# Side-chain replacements in a nanobody against a STAS domain-containing protein

The target is a STAS domain-containing protein: MYMAMNERMVNGVMVIELSGKFLNDPQVSDFVDRFSDLKESGAYKVVTDLGGVNYISSAGVGALVGGAKSLREDSGDLKLANLSERTENVLISRLGSVFNIFHTVDEAVNSF

The starting nanobody, numbered sequentially rather than by an antibody scheme: EVQLVESGGGLVQAGGSLRLSCVASGITISSKVLAWYRQPPGNERDWVATIADDILIYADSVKGRFTVSRDNAKNTLYLQMNSLEPEDTATYYCWDWGHPIWGQGTLVTVSS

The predicted pose of the binder on its target:
């Protein structure tokens, strides 16, 4: 196992906790595969808790962009929560306001 | 039925170029979030590039050498690979974030 990825449902929203480094394969590959399962099961409202992630690679950014855009096509979203200042700065500097970003998981869940 | 079929792989010498094709059926790629991934022999699947609307993101290892493009008339996604290196040897997959099912891929072998 290359990445710890923990999931829970909170008020109809899938919360995915990522820990370790979201910057190297296979961690991104595992996320991509899990996203496939979530889409198949109809889970279109997703919050990614990045509190355990202190760095995100271009591969991780690409997966998050892909997931967010894909879920929006199904009237959902992939929202980001609990980001470090460093990780948030990376995402904003590369992509501007592509993501819906929240300080806490609860804020992200309640935004649906 | 949604289907993505990769082709254009083969054996190429280091420094060479190759263009991969991904022909889509069952979807229209013009508005989709698509990606290229590759799996080196005996290793995990690595991210190569993501295309989402006007957003293009490349892995650092391929930036400046690989280019993603679409041909909407042919419903085809392309990966132009230049200045190929032995480390680019892999089976290449196109990936639709809206219908996330892996195909068979197309093998690229870069000889030194």
């Amino acid at each position: 196992m290359y990445m710890a990825m923990n999931e829970r449902m909170v008020n109809g929203v899938m919360v995915i906790e990522l820990s370790g480094k979201f910057l190297n394969d296979p961690q991104v590959s595992d996320f991509v595969d899990r996203f496939s399962d979530l889409k198949e099961s109809g889970a279109y409202k997703v919050v990614t808790d990045l509190g355990g992630v202190n760095y995100i690679s271009s591969a991780g950014v690409g997966a998050l962009v892909g997931g967010a855009k894909s879920l929006r096509e199904d009237s959902g979203d992939l929202k980001l929560a609990n980001l470090s200042e460093r990780t948030e700065n990376v995402l904003i500097s590369r992509l501007g306001s592509v993501f819906n970003i929240f300080h806490t998981v609860d804020e992200a869940v309640n935004s649906f | 039925e949604v289907q993505l079929v990769e082709s254009g792989g083969g054996l190429v010498q280091a420094g060479g170029s190759l263009r991969l094709s991904c022909v889509a059926s069952g979807i229209t790629i013009s508005s989709k979030v698509l990606a290229w991934y590759r799996q080196p022999p005996g290793n995990e699947r690595d991210w190569v590039a993501t295309i989402a609307d006007d957003i293009l993101i490349y892995a650092d290892s391929v930036k400046g050498r690989f280019t993603v493009s679409r041909d909407n008339a042919k419903n085809t996604l392309y990966l132009q690979m230049n200045s190929l290196e032995p480390e680019d040897t892999a089976t290449y997959y196109c990936w639709d974030w809206g219908h996330p099912i892996w195909g068979q891929g197309t093998l690229v072998t870069v000889s030194s």

All structures and effects on binding described here come from computational prediction, not laboratory measurement.

Step 1. Together, p.Ser31Asp in the binder's CDR1 and p.Gly98Arg in CDR3 are expected to reduce affinity sharply. Originally, Ser31 grazes target Glu73, while Gly98 lies near target Lys69 and Ser70 on one helix and, in its light contacts, spans Ser70 and Lys39. The variant has no reliable pose. Either replacement could bring like charges together, but their effects cannot be separated here.

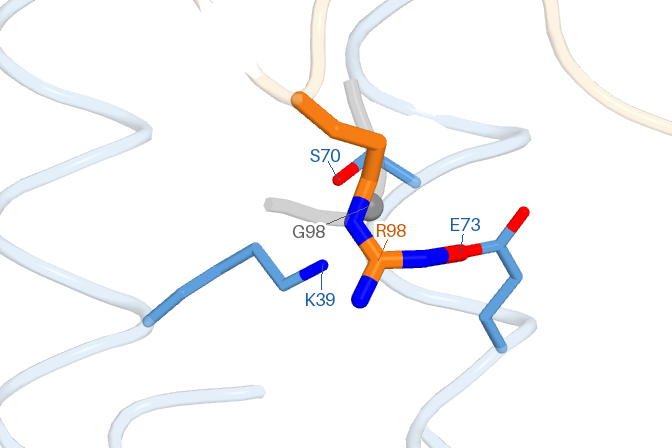
The p.Gly98Arg replacement, with the old residue in gray, the new side chain in orange, and target Lys39, Ser70 and Glu73 in blue. These views use one predicted model apiece and draw its polar contacts as dashes; a bond that most other predictions lack is treated as absent in the text.

Step 2. A large reduction in affinity is expected from p.Ile57Glu in CDR2. The isoleucine lightly touches target Ser58, Val61, Gly62, Val65, Arg94 and Leu95. The variant cannot be placed with confidence, but this mostly nonpolar patch probably offers a carboxylate little compensation for shedding its water.

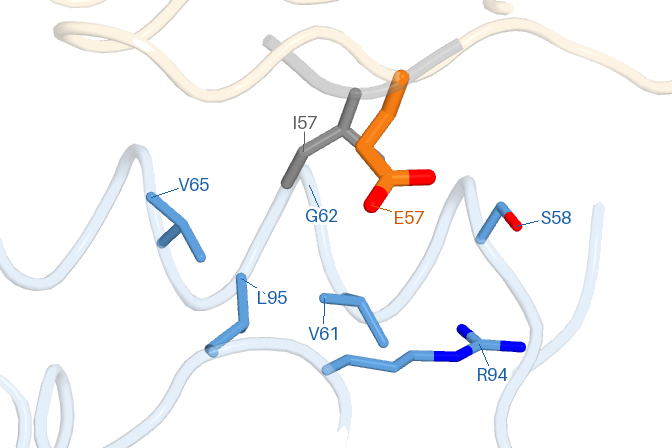
The p.Ile57Glu replacement among target Ser58, Val61, Gly62, Val65, Arg94 and Leu95.

Step 3. In CDR3, p.Trp97Tyr is expected to reduce affinity greatly. Trp97 rests against target Val32, Phe35, Ala63, Gly66 and Gly67 and makes a backbone hydrogen bond with Ser70. Helical glycines leave room for a broad ring, and tyrosine may be too small to fill it, although its own position is uncertain.

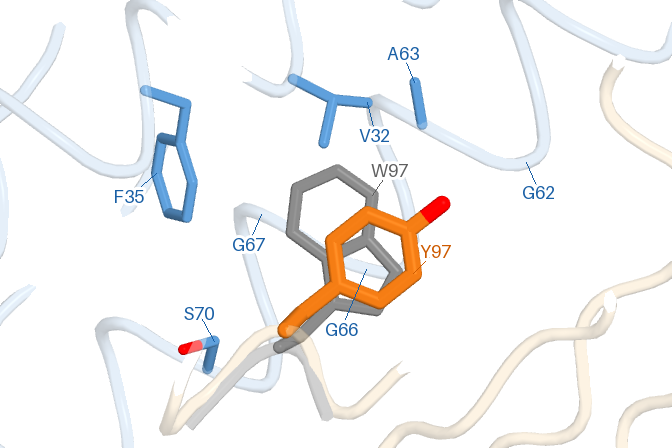
The p.Trp97Tyr replacement with target Val32, Phe35, Ala63, Gly66, Gly67 and Ser70.

Step 4. The CDR2 replacement p.Ile55Val is expected to reduce affinity steeply. Ile55 sits against target Leu95. Valine is also hydrophobic and branched, so the missing carbon may cost it reach, but without a dependable pose the size of the loss is unexplained.

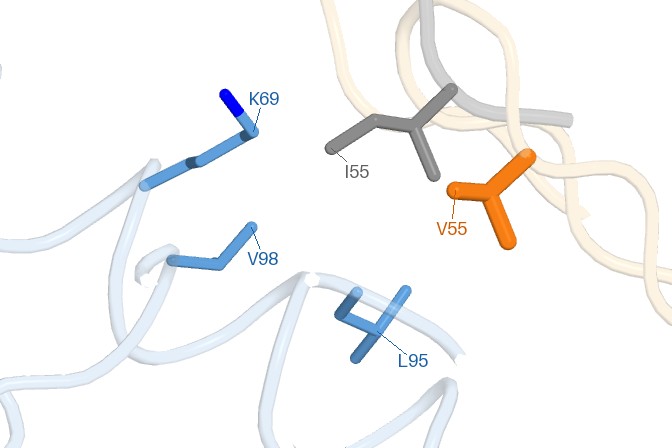
The p.Ile55Val replacement near target Lys69, Leu95 and Val98.

Step 5. With p.Ala52Asp in CDR2, affinity is expected to fall. Ala52 makes glancing contact with target Val65 and Lys69. Aspartate could in principle pair with the lysine, yet no convincing complex emerges, perhaps because burying a charge beside the valine costs too much.

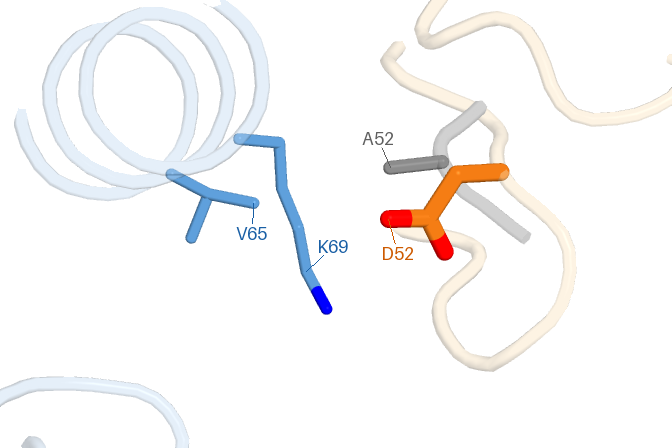
The p.Ala52Asp replacement beside target Val65 and Lys69.

Step 6. Combining p.Ile57Asn in CDR2 with p.Pro100Glu in CDR3 is expected to reduce affinity severely. Pro100 meets target Ser36 through packing and a backbone hydrogen bond, and Ile57 borders the nonpolar patch. The new contacts are unresolved. A polar residue at 57 may be unwelcome, as in step 2, but either replacement could be responsible.

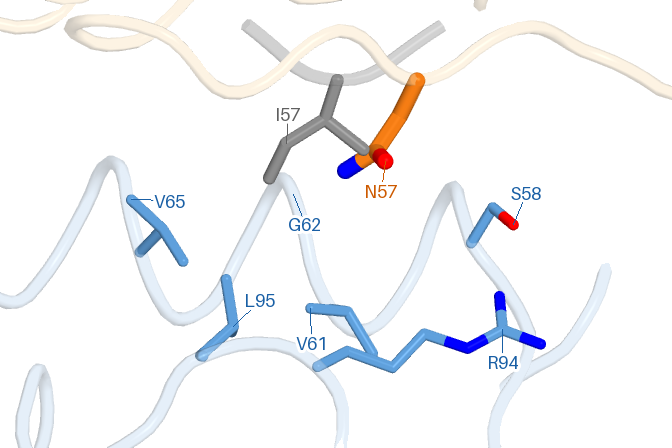
The p.Ile57Asn replacement among target Ser58, Val61, Gly62, Val65, Arg94 and Leu95.

Step 7. Reduced affinity is expected for p.Tyr58His in CDR2. The binder's tyrosine only brushes target Ser58, and the histidine variant has no trustworthy placement. So slight a contact does not explain the loss.

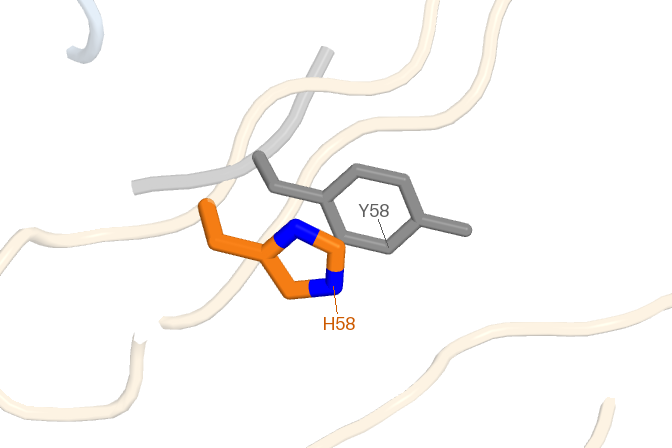
The p.Tyr58His replacement, with no target residue close enough to draw.

Step 8. On its own, p.Ile57Ser is expected to reduce affinity strongly. Isoleucine's light contacts around target Val61, Val65 and Leu95 give way to an uncertain pose. Since serine is small and neutral, lost hydrophobic surface is a likelier common explanation for this result and step 2 than charge alone.

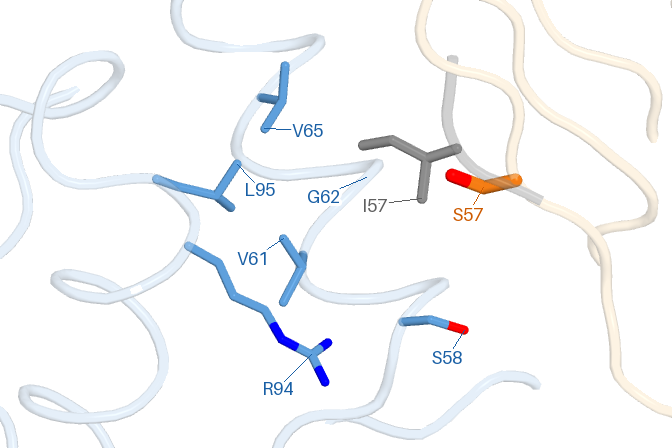
The p.Ile57Ser replacement among target Ser58, Val61, Gly62, Val65, Arg94 and Leu95.

Step 9. The replacement p.Asp53Ser in CDR2 is expected to reduce affinity. Asp53 forms a salt bridge with target Lys69, which neutral serine cannot reproduce. That probably accounts for the loss, though the variant's contacts are unknown. The starting design remains the running best.

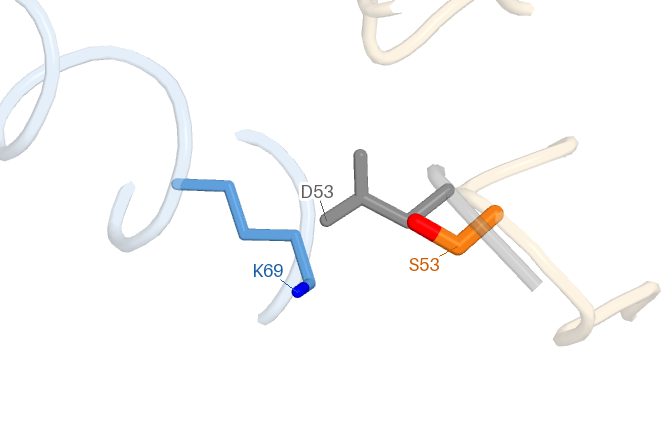
The p.Asp53Ser replacement next to target Lys69.

Step 10. Paired, p.Ile57Leu and p.Pro100Val are expected to enhance affinity, and both enter the running best. Leu57 stays hydrophobic and lightly touches target Gly62 and Val65. Val100 gives up proline's backbone hydrogen bond to target Ser36 but packs more widely, against Phe35, Ser36, Lys39 and Glu40. That broader contact may help, although neither replacement is tested alone.

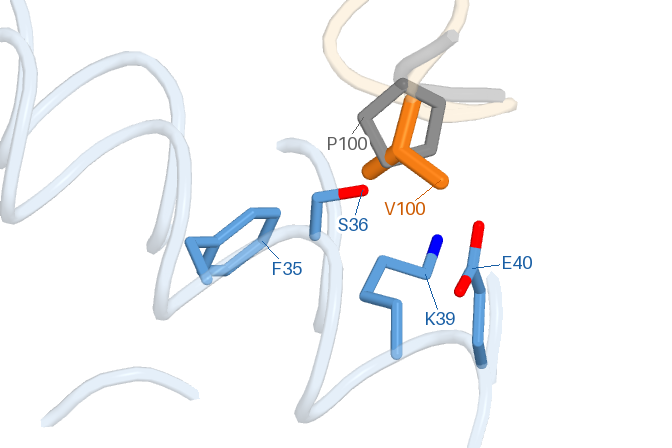
The p.Pro100Val replacement with target Phe35, Ser36, Lys39 and Glu40.

Step 11. Making p.Asp53Leu and p.Ile55Leu together in CDR2 is expected to reduce affinity greatly. In the running best, Asp53 pairs with target Lys69, while Ile55 skims target Lys69 and Val98. No reliable pose results. Leucine cannot keep the salt bridge at 53, and its different branching may add a penalty at 55.

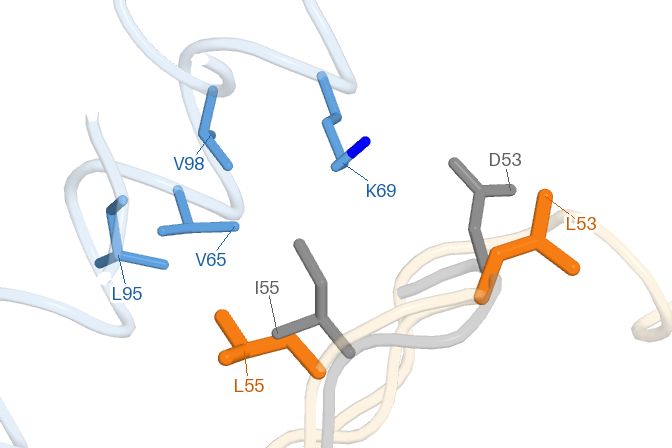
The p.Asp53Leu and p.Ile55Leu replacements near target Val65, Lys69, Leu95 and Val98.

Step 12. For p.Ile55Gly, the expected reduction in affinity is large. Glycine removes the side chain that brushes target Lys69 and Val98, and the complex becomes uncertain. Taken with step 4, this suggests that isoleucine's bulk matters more than its light contacts imply, possibly by supporting the loop.

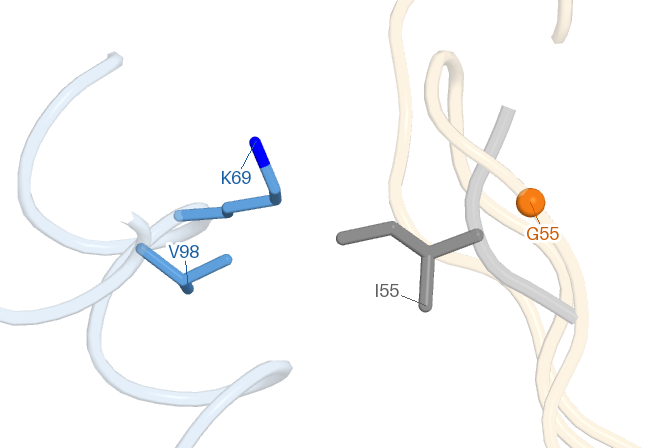
The p.Ile55Gly variant laid onto the earlier design's pose, near target Lys69 and Val98.

Step 13. In CDR3, p.Val100Phe is expected to reduce affinity. Phenylalanine keeps valine's packing against target Phe35, Ser36 and Lys39 but loses that against Glu40. A compact, branched side chain seems to fit this helix surface better than a large ring.

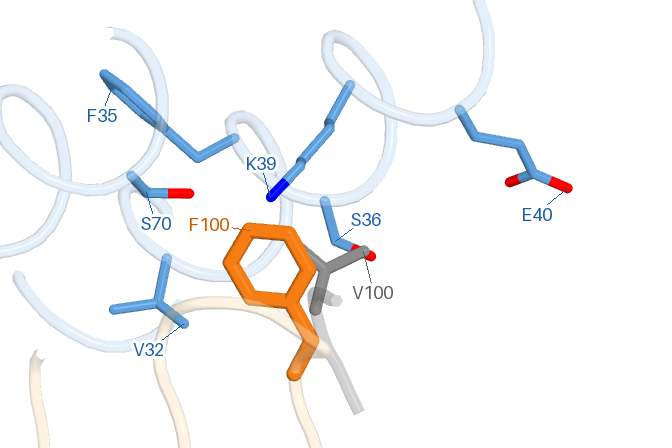
The p.Val100Phe replacement with target Phe35, Ser36, Lys39 and Glu40.

Step 14. Affinity is expected to drop sharply with p.Trp97Phe. Trp97 still bridges two target helices, from Val32 and Phe35 across to Ala63, Gly66 and Gly67, whereas the variant cannot be placed reliably. Both smaller aromatics fare badly, which points to a need for the full indole ring.

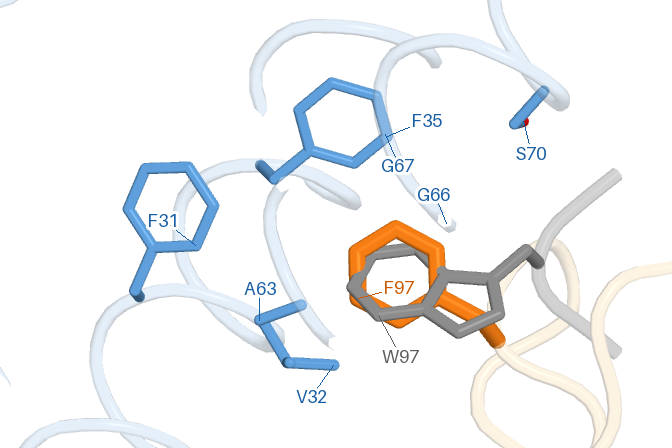
The p.Trp97Phe replacement with target Phe31, Val32, Phe35, Ala63, Gly66, Gly67 and Ser70.

Step 15. The combination of p.Leu57Met and p.Val100Glu is expected to reduce affinity steeply. Leu57 lies by target Gly62 and Val65, and Val100's partners include target Lys39 and Glu40. With no credible new pose, the cause stays open: glutamate may be repelled by Glu40, flexible methionine may fit poorly, or both.

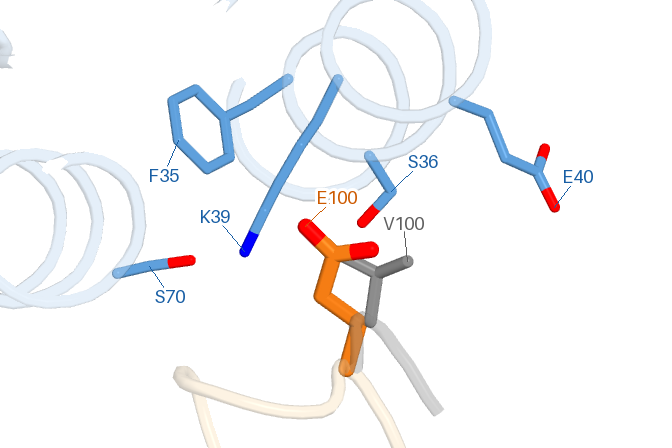
The p.Val100Glu replacement with target Phe35, Ser36, Lys39, Glu40 and Ser70.

Step 16. The CDR3 replacement p.Gly98Ser is expected to enhance affinity and joins the running best. Serine preserves glycine's backbone hydrogen bond to target Lys39 and adds a hydrogen bond to target Glu73. The gain plausibly comes from a small hydroxyl group reaching a polar partner without crowding its neighbors.

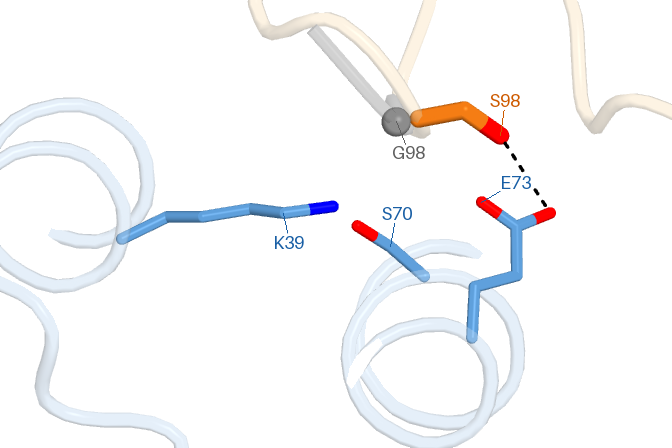
The p.Gly98Ser replacement near target Lys39, Ser70 and Glu73.

Step 17. Enhanced affinity is expected from p.Ala52Val in CDR2, which is carried forward. Ala52 by now rests against target Lys69, and valine extends that packing to Val65. Added nonpolar surface appears to suit a spot where aspartate did not. Elsewhere, binder Trp47 gains a backbone hydrogen bond to target Asn24 and binder Leu57 loses packing against target Val61, so the effect may not be purely local.

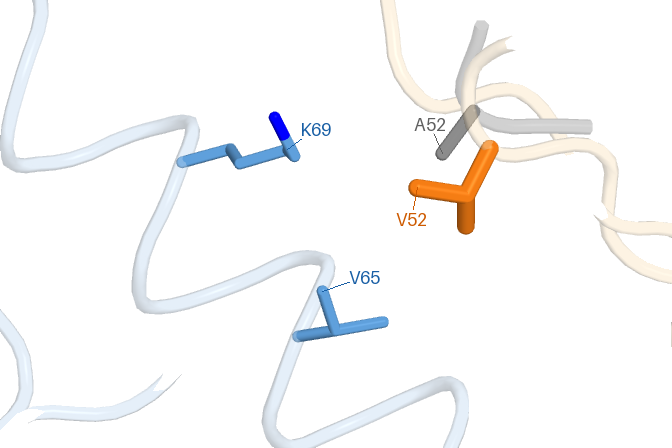
The p.Ala52Val replacement beside target Val65 and Lys69.

Step 18. Together, p.Ser31Asp in CDR1 and p.Asp54Glu in CDR2 are expected to leave affinity essentially unchanged, so the running best stands. Neither position contacts the target consistently before or after, although binder Trp47 loses its hydrogen bond to target Asn24. Tolerance of Asp31 here hints that Arg98 drove the loss in step 1, albeit in a different background.

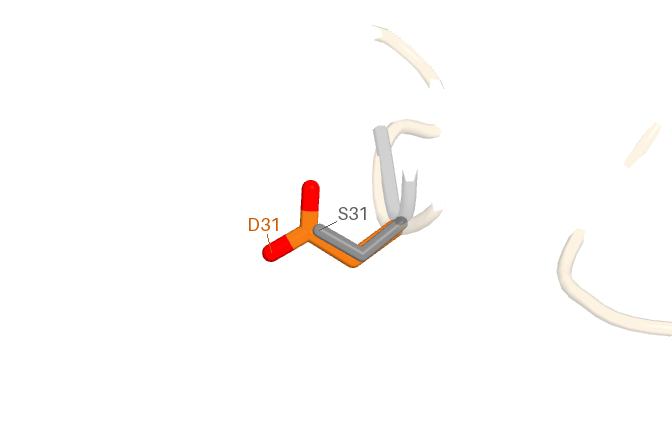
The p.Ser31Asp replacement, with no target residue close enough to draw.

The overall best design comes from step 17 and carries p.Ala52Val, p.Ile57Leu, p.Gly98Ser and p.Pro100Val. Its interface is confidently modelled, and its affinity is expected to be greatly enhanced over the start.

Its sequence is: EVQLVESGGGLVQAGGSLRLSCVASGITISSKVLAWYRQPPGNERDWVATIVDDILLYADSVKGRFTVSRDNAKNTLYLQMNSLEPEDTATYYCWDWSHVIWGQGTLVTVSS

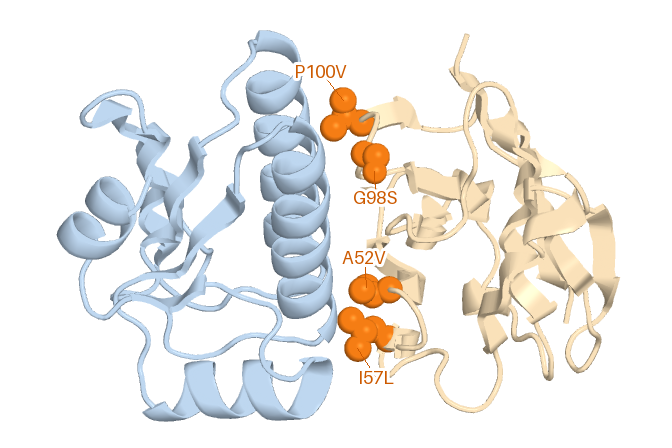
The final complex, with the target in pale blue, the binder in pale orange and the side chains that differ from the start as orange spheres.

The predictions favor a binder that covers the target's helices with closely fitted nonpolar side chains. In CDR3, that means tryptophan at 97, spanning target Phe35 and the Gly66 and Gly67 surface, and a compact valine at 100. In CDR2, they favor valine at 52 and leucine at 57 near target Val65, with isoleucine at 55 against target Leu95. Binder Val33, Trp47, Trp95 and Trp102 add further packing, though none was varied.

Polar residues are favored where they have a specific partner: binder Asp53 with target Lys69, and binder Ser98 with target Glu73, which also pairs with the unvaried binder Lys32. The predictions argue against smaller aromatics at binder position 97, shorter side chains at 55, polar or charged ones at 57, aspartate at 52, histidine at 58, phenylalanine at 100 and loss of the charge at 53. Arginine at 98 and glutamate at 100 also look unfavorable, although each was tried only alongside another replacement.